Side-chain swaps in a minibinder against a Streptomyces helix-turn-helix regulator

The target is a helix-turn-helix transcriptional regulator from Streptomyces.

Target sequence: MDESDGGERWPALTAQQQIIATLAADGLTNRQIGERIFLSPHTVNYHLRKVYGALQVASRIELSRIVHLALGAVEAGR

Starting minibinder, 80 residues: SPRRRIAAATRALREIRANPALLEVYRVLGAPPGEATPEQRARAKETFSRLSPEERAKLRRLLGLAGLGEQYDELEREVD

Predicted complex (target, then binder):
């Protein structure tokens, strides 16, 4: 059902976490993300760990796939 | 839509960055739960209390877009 696809869990992320997840999926490091959103790399790491748990992913590759699936699915609907 | 929400949040963060007082409050409210020290929170309250009504309305809107609306409401109640 939805156990194999973390994209359906995307709405459970806060707006801040969605931004962080998207930037991480695009390959930015915690430092680069922090520079973009004006938070420390420590804070970025904290939120990314929460994102990994909420989306039930364990790797950057899985994160990237889920994030782009979630963003692509919504935009394709338009 | 999620993409529009991210774009709006990104623009909101740039506006916050352009105003040192708003940025100071944002960084305290955006910190991991429990990591802002009482001193850091007191400074954010002091800074918030000195914002003009226009700056408060702007901050409320921008923090809402950045996913920190509940944190704004809590801060506002504490400053009264």
């Amino acid at each position: 059902m939805d156990e194999s696809d973390g994209g359906e869990r995307w709405p459970a992320l806060t707006a801040q976490q969605q931004i962080i997840a998207t930037l991480a999926a695009d390959g930015l490091t915690n430092r680069q993300i922090g520079e973009r959103i004006f938070l420390s790399p420590h804070t970025v790491n904290y939120h990314l760990r929460k994102v990994y748990g909420a989306l039930q992913v364990a790797s950057r590759i899985e994160l990237s796939r889920i994030v782009h699936l979630a963003l692509g699915a919504v935009e394709a609907g338009r | 839509s999620p993409r529009r929400r991210i774009a709006a949040a990104t623009r909101a963060l740039r506006e916050i960055r352009a105003n040192p007082a708003l940025l100071e409050v944002y960084r305290v409210l955006g910190a991991p739960p429990g990591e802002a020290t009482p001193e850091q929170r007191a400074r954010a309250k002091e800074t918030f209390s000195r914002l003009s009504p226009e700056e408060r309305a702007k901050l409320r809107r921008l923090l809402g877009l950045a996913g920190l609306g509940e944190q704004y409401d809590e801060l506002e109640r504490e400053v009264d």

All structures here are computer models, and the effects on binding are predicted from them rather than measured.

The first design swaps L68Y in the binder's fifth helix, and computed binding goes down. Leucine only grazes target Q16, whereas tyrosine rests against it and adds a hydrogen bond. The extra contact does not explain the loss, and the starting sequence remains the working design.

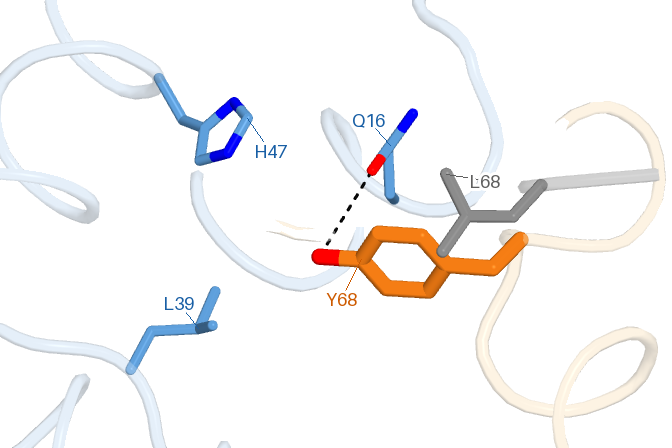
L68Y, with the old side chain in gray, the new one in orange and target Q16, L39 and H47 in blue. The close-ups each come from a single predicted structure, whose polar contacts are dashed; some don't hold up in repeat predictions, and the text doesn't count them.

P32R, in a binder loop, is a predicted gain. Proline lies against target T43 and Y46; arginine keeps both, reaches H42 and forms a backbone hydrogen bond to T43. Removing the proline ring frees a backbone NH, which may contribute. Nearby, binder E35 leaves target H42, while binder R3, R5 and Y26 gain hydrogen bonds. R32 is carried forward.

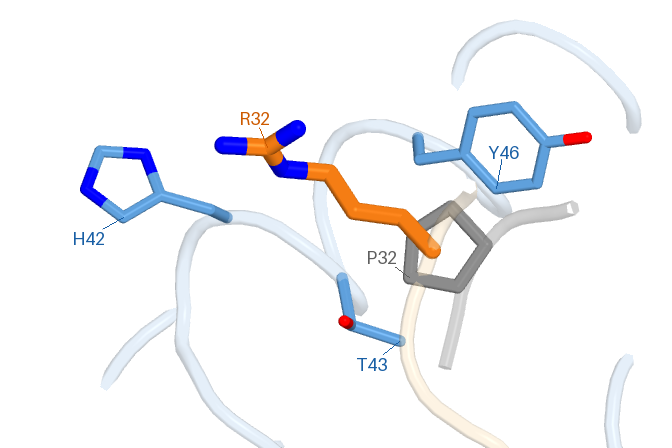
P32R beside target H42, T43 and Y46.

With L23S in the second helix, computed binding goes down sharply. Leucine sits against target F38, but serine holds no lasting contact and the binder shifts position. A small polar side chain probably cannot cover the aromatic ring as leucine does.

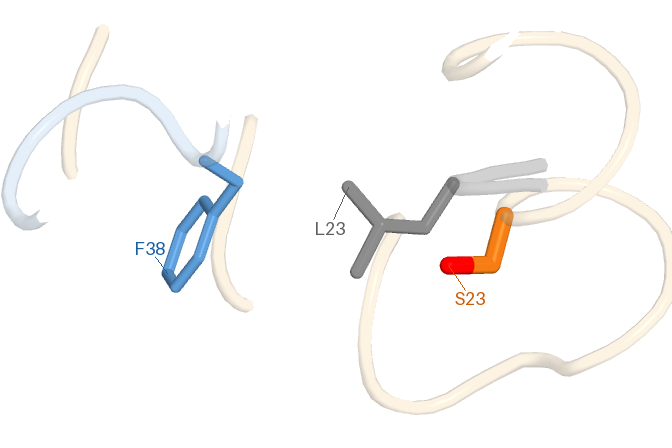
L23S beside target F38.

The loop swap A31I is expected to hurt badly. Alanine just brushes target T43, and with isoleucine the binder cannot be placed reliably. There may be too little room for the larger side chain.

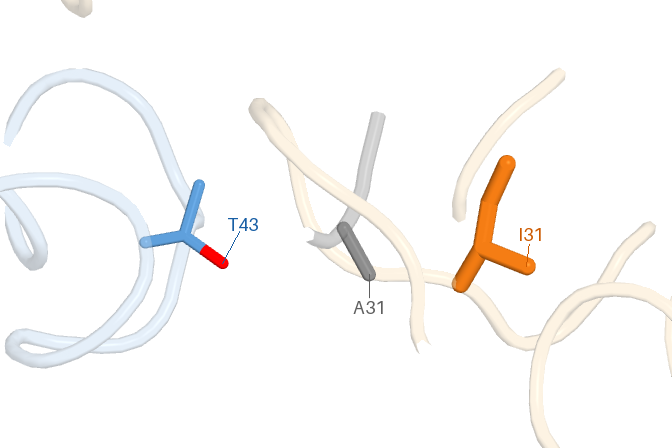
A31I laid onto the earlier design's pose, with target T43.

Pairing L23V with R32E gives a large predicted loss. Valine still meets target F38, while glutamate hydrogen-bonds to H42 and stays against Y46 but loses T43. The shorter side chain at 23, the acid at 32 or both could be responsible.

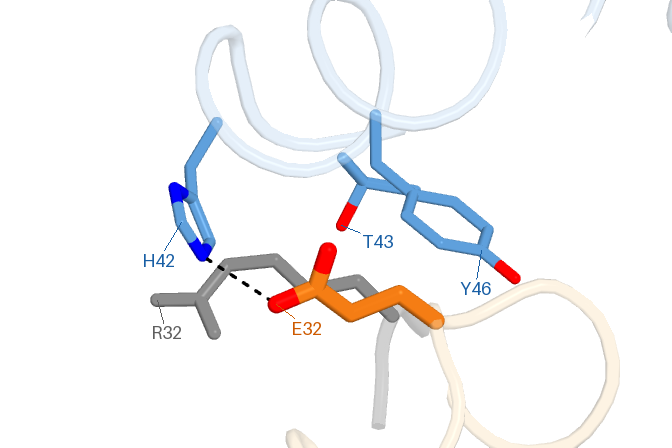
R32E beside target H42, T43 and Y46.

G67Q, in the loop after the fourth helix, sends computed binding far down. Glycine lies at the edge of contact with target T14, and the variant has no dependable bound arrangement. The loop may need glycine's small size or backbone freedom.

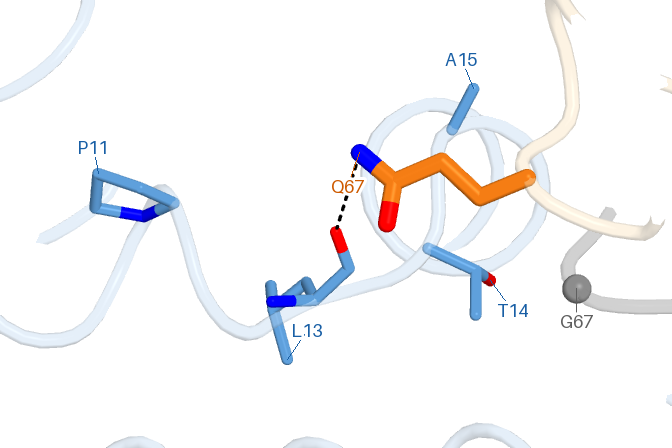
G67Q near target P11, L13, T14 and A15.

Swapping L13K in the binder's first helix is also a large predicted loss. Leucine nestles against target I37 and F38, whereas lysine leaves the binder's placement uncertain. A charge is probably costly against this hydrophobic patch.

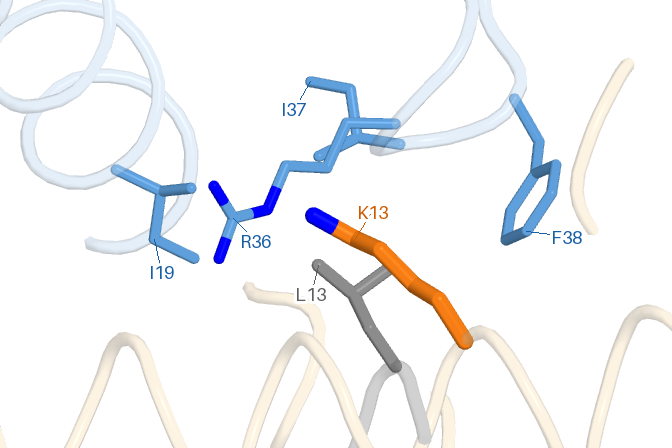
L13K near target I19, R36, I37 and F38.

The first-helix pair T10Y and L13P is expected to hurt severely. Originally, threonine skims target I19 and leucine covers I37 and F38; the variant yields no trustworthy complex. Proline could disrupt the helix and tyrosine could crowd the interface, but their effects cannot be separated.

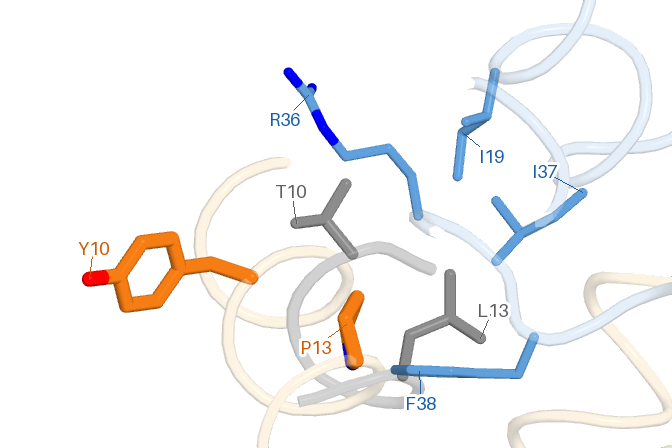
T10Y and L13P laid onto the earlier design's pose, with target I19, I37 and F38.

Computed binding drops steeply with the loop swap E35H. In the working design, glutamate hydrogen-bonds to target S40 and T43, while histidine makes no consistent contact. A carboxylate can accept bonds from both hydroxyls, an arrangement the ring seems unable to copy.

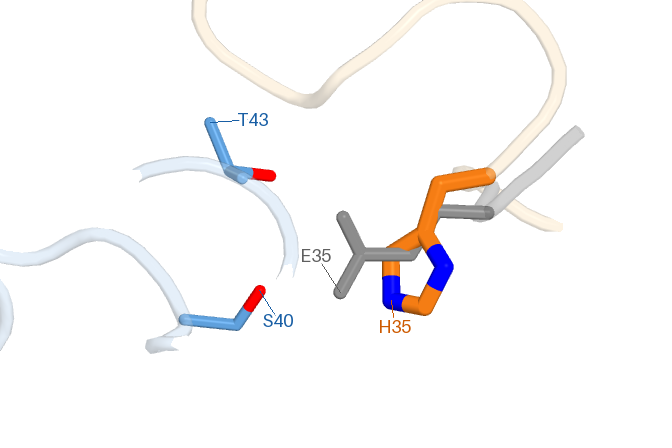
E35H beside target S40 and T43.

E35Q likewise brings a large predicted loss. Glutamine has nearly the shape of glutamate, yet it loses the bonds to target S40 and T43 and only brushes the latter. This suggests that the charged group matters more than side-chain length.

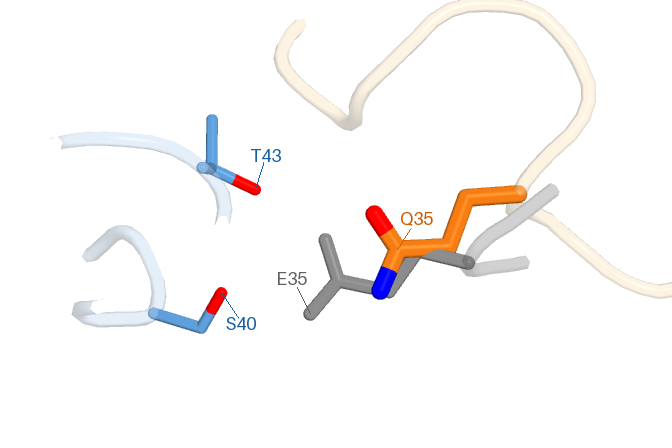
E35Q beside target S40 and T43.

L13V is expected to hurt. Valine still touches target I37 and F38, but earlier in the same helix binder R3 and R5 lose their hydrogen bonds to the target backbone. Hydrophobicity alone seems insufficient, and leucine's reach or stronger helix preference may count too.

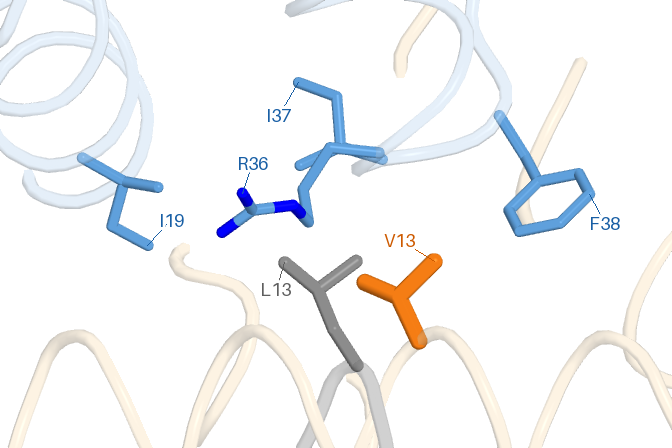
L13V near target I19, R36, I37 and F38.

With R32M, computed binding goes up. Methionine keeps arginine's contacts with target H42, T43 and Y46, including the backbone hydrogen bond, and a few contacts elsewhere disappear. No new contact explains the gain, though a flexible, uncharged chain may suit these rings better. M32 enters the working design.

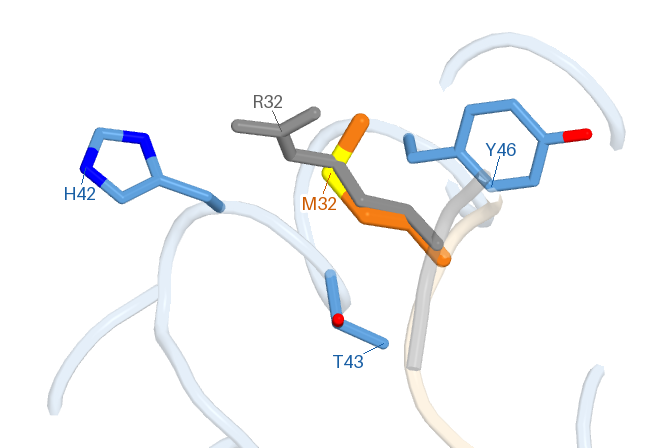
R32M beside target H42, T43 and Y46.

R27M, in the second helix, produces a large predicted loss. Arginine hydrogen-bonds to the backbone of target F38, and with methionine no reliable complex emerges. The loss of either a polar tip or a positive charge could be the cause.

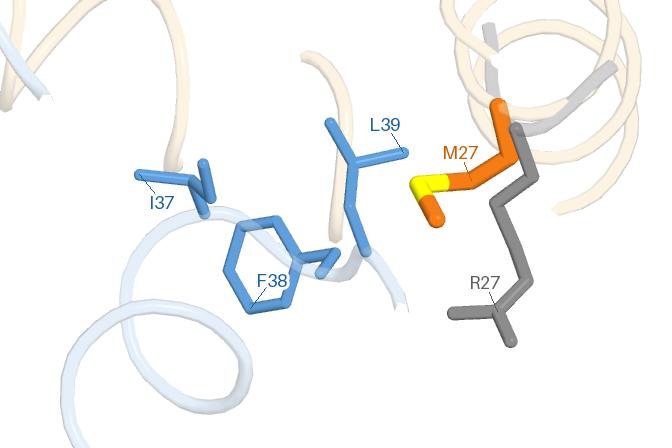
R27M laid onto the earlier design's pose, with target I37, F38 and L39.

Together, R17K in the first helix and A66L in the fourth are expected to help. Lysine lies against target F38 as arginine does, and leucine retains alanine's backbone-to-backbone hydrogen bond with target Q16. The unchanged contacts offer no explanation, and neither swap can be credited alone. Both are carried forward.

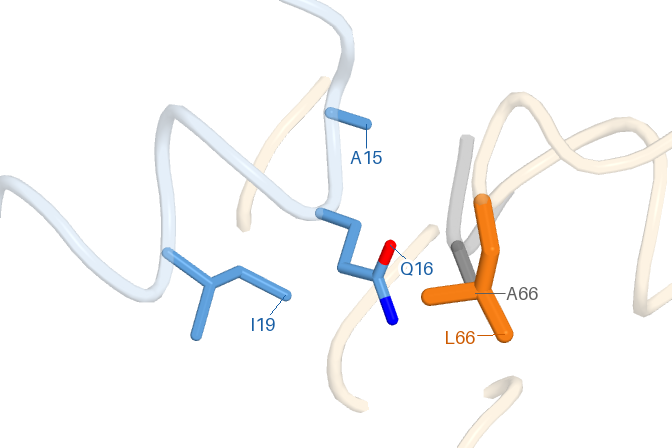
A66L near target A15, Q16 and I19.

E35T lowers computed binding. Threonine gives up the hydrogen bonds to target S40 and T43, leaving only glancing contact with H42 and T43. Like histidine and glutamine, it is polar but lacks the carboxylate that this site appears to prefer.

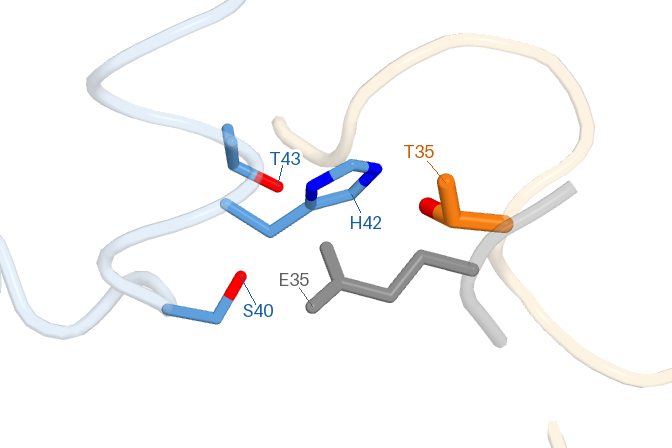
E35T beside target S40, H42 and T43.

K17I leaves computed binding about level. Isoleucine also rests on target F38, although binder L13 loses its contact with that residue. Position 17 seems to accept different side chains that offer a hydrocarbon surface. The working design keeps K17.

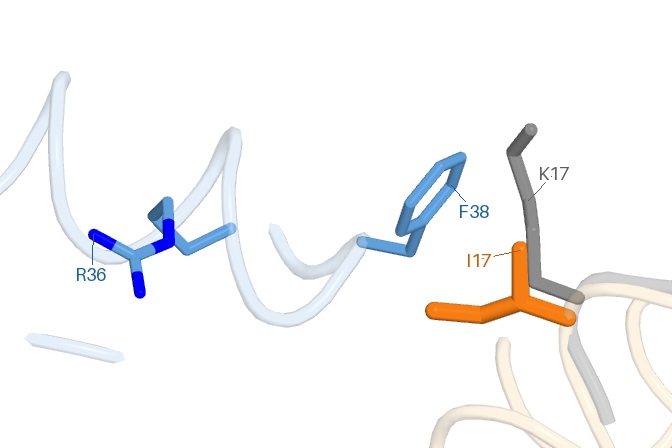
K17I beside target R36 and F38.

R27K is predicted to make little difference. Lysine loses the hydrogen bond to the target F38 backbone and only skims F38 and L39. Set beside the methionine result, this suggests that positive charge or polarity matters more than that particular bond. R27 stays.

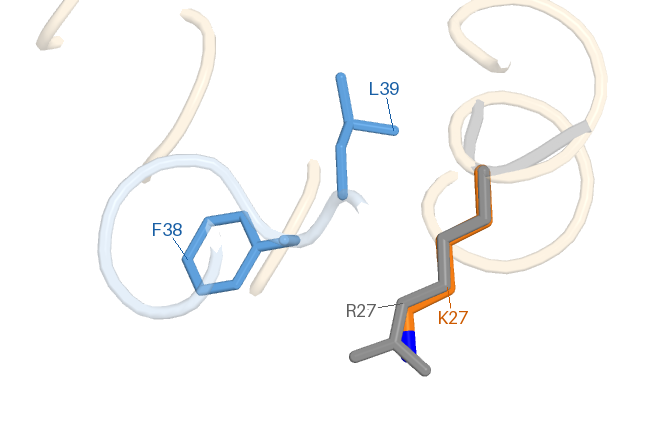
R27K beside target F38 and L39.

Combining Y26F in the second helix with A31G is a predicted loss. Without the hydroxyl, residue 26 loses its bond to the target I37 backbone, and it leaves F38 while staying on L39. Glycine, like alanine, only grazes target L39 and T43, but neighboring binder M32 no longer lies against T43. Either swap could contribute.

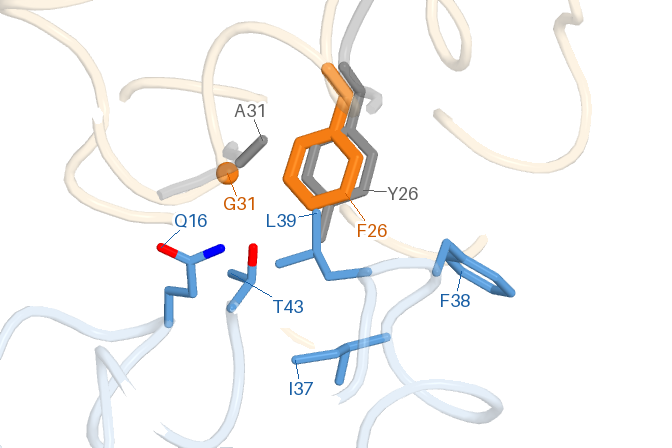
Y26F and A31G near target I37, F38, L39 and T43.

Computed binding also goes down when R3A in the first helix is paired with A31V. Alanine forfeits arginine's salt bridge to target E75, its bond to the L71 backbone and most of its contact with L71. Valine stays marginal to the interface, and binder M32 again loses packing against target T43. The lost arginine contacts are a plausible cause, but neither swap is tested alone.

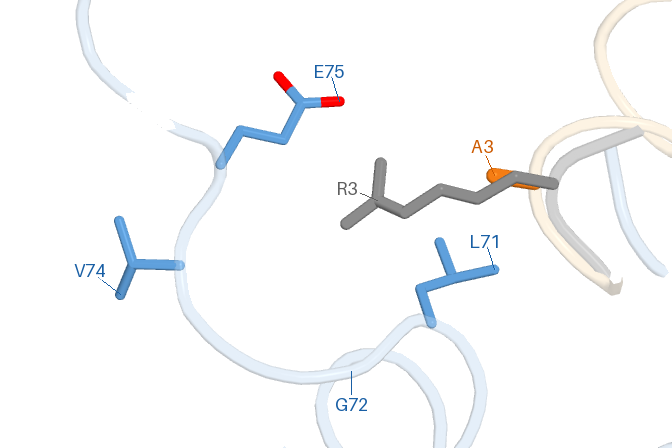
R3A near target L71, G72, V74 and E75.

The best design overall carries R17K, P32M and A66L, and shows a large predicted gain over the start, with a confidently modelled interface.

Final sequence: SPRRRIAAATRALREIKANPALLEVYRVLGAMPGEATPEQRARAKETFSRLSPEERAKLRRLLGLLGLGEQYDELEREVD

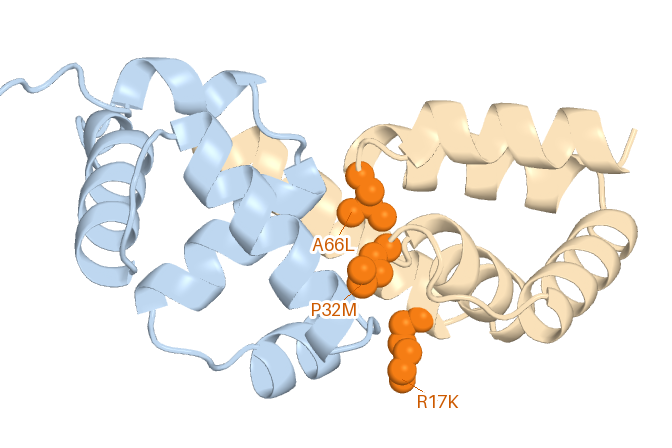
The final complex, with the target in pale blue, the binder in pale orange and the side chains changed by R17K, P32M and A66L as orange spheres.

Against this target, the predictions favor hydrophobic cover for the patch around I37 and F38. Leucines at binder positions 13 and 23 supply it, alongside a more tolerant position 17 and Y26, which also bonds to the target backbone. In the binder loop, they favor methionine at 32 against target H42, T43 and Y46, and glutamate at 35 for hydrogen bonds to S40 and T43. Binder position 27 does about equally well with arginine or lysine. The best model also has binder R3 paired with target E75, R5 bonded to the target L13 backbone and L66 joined backbone to backbone with target Q16, although their separate contributions are untested.

The predictions disfavor lysine or valine at binder position 13, serine at 23, methionine at 27 and neutral polar replacements for E35. They also argue against adding bulk at 31, 67 and 68, where light contact does not necessarily mean there is useful space to fill.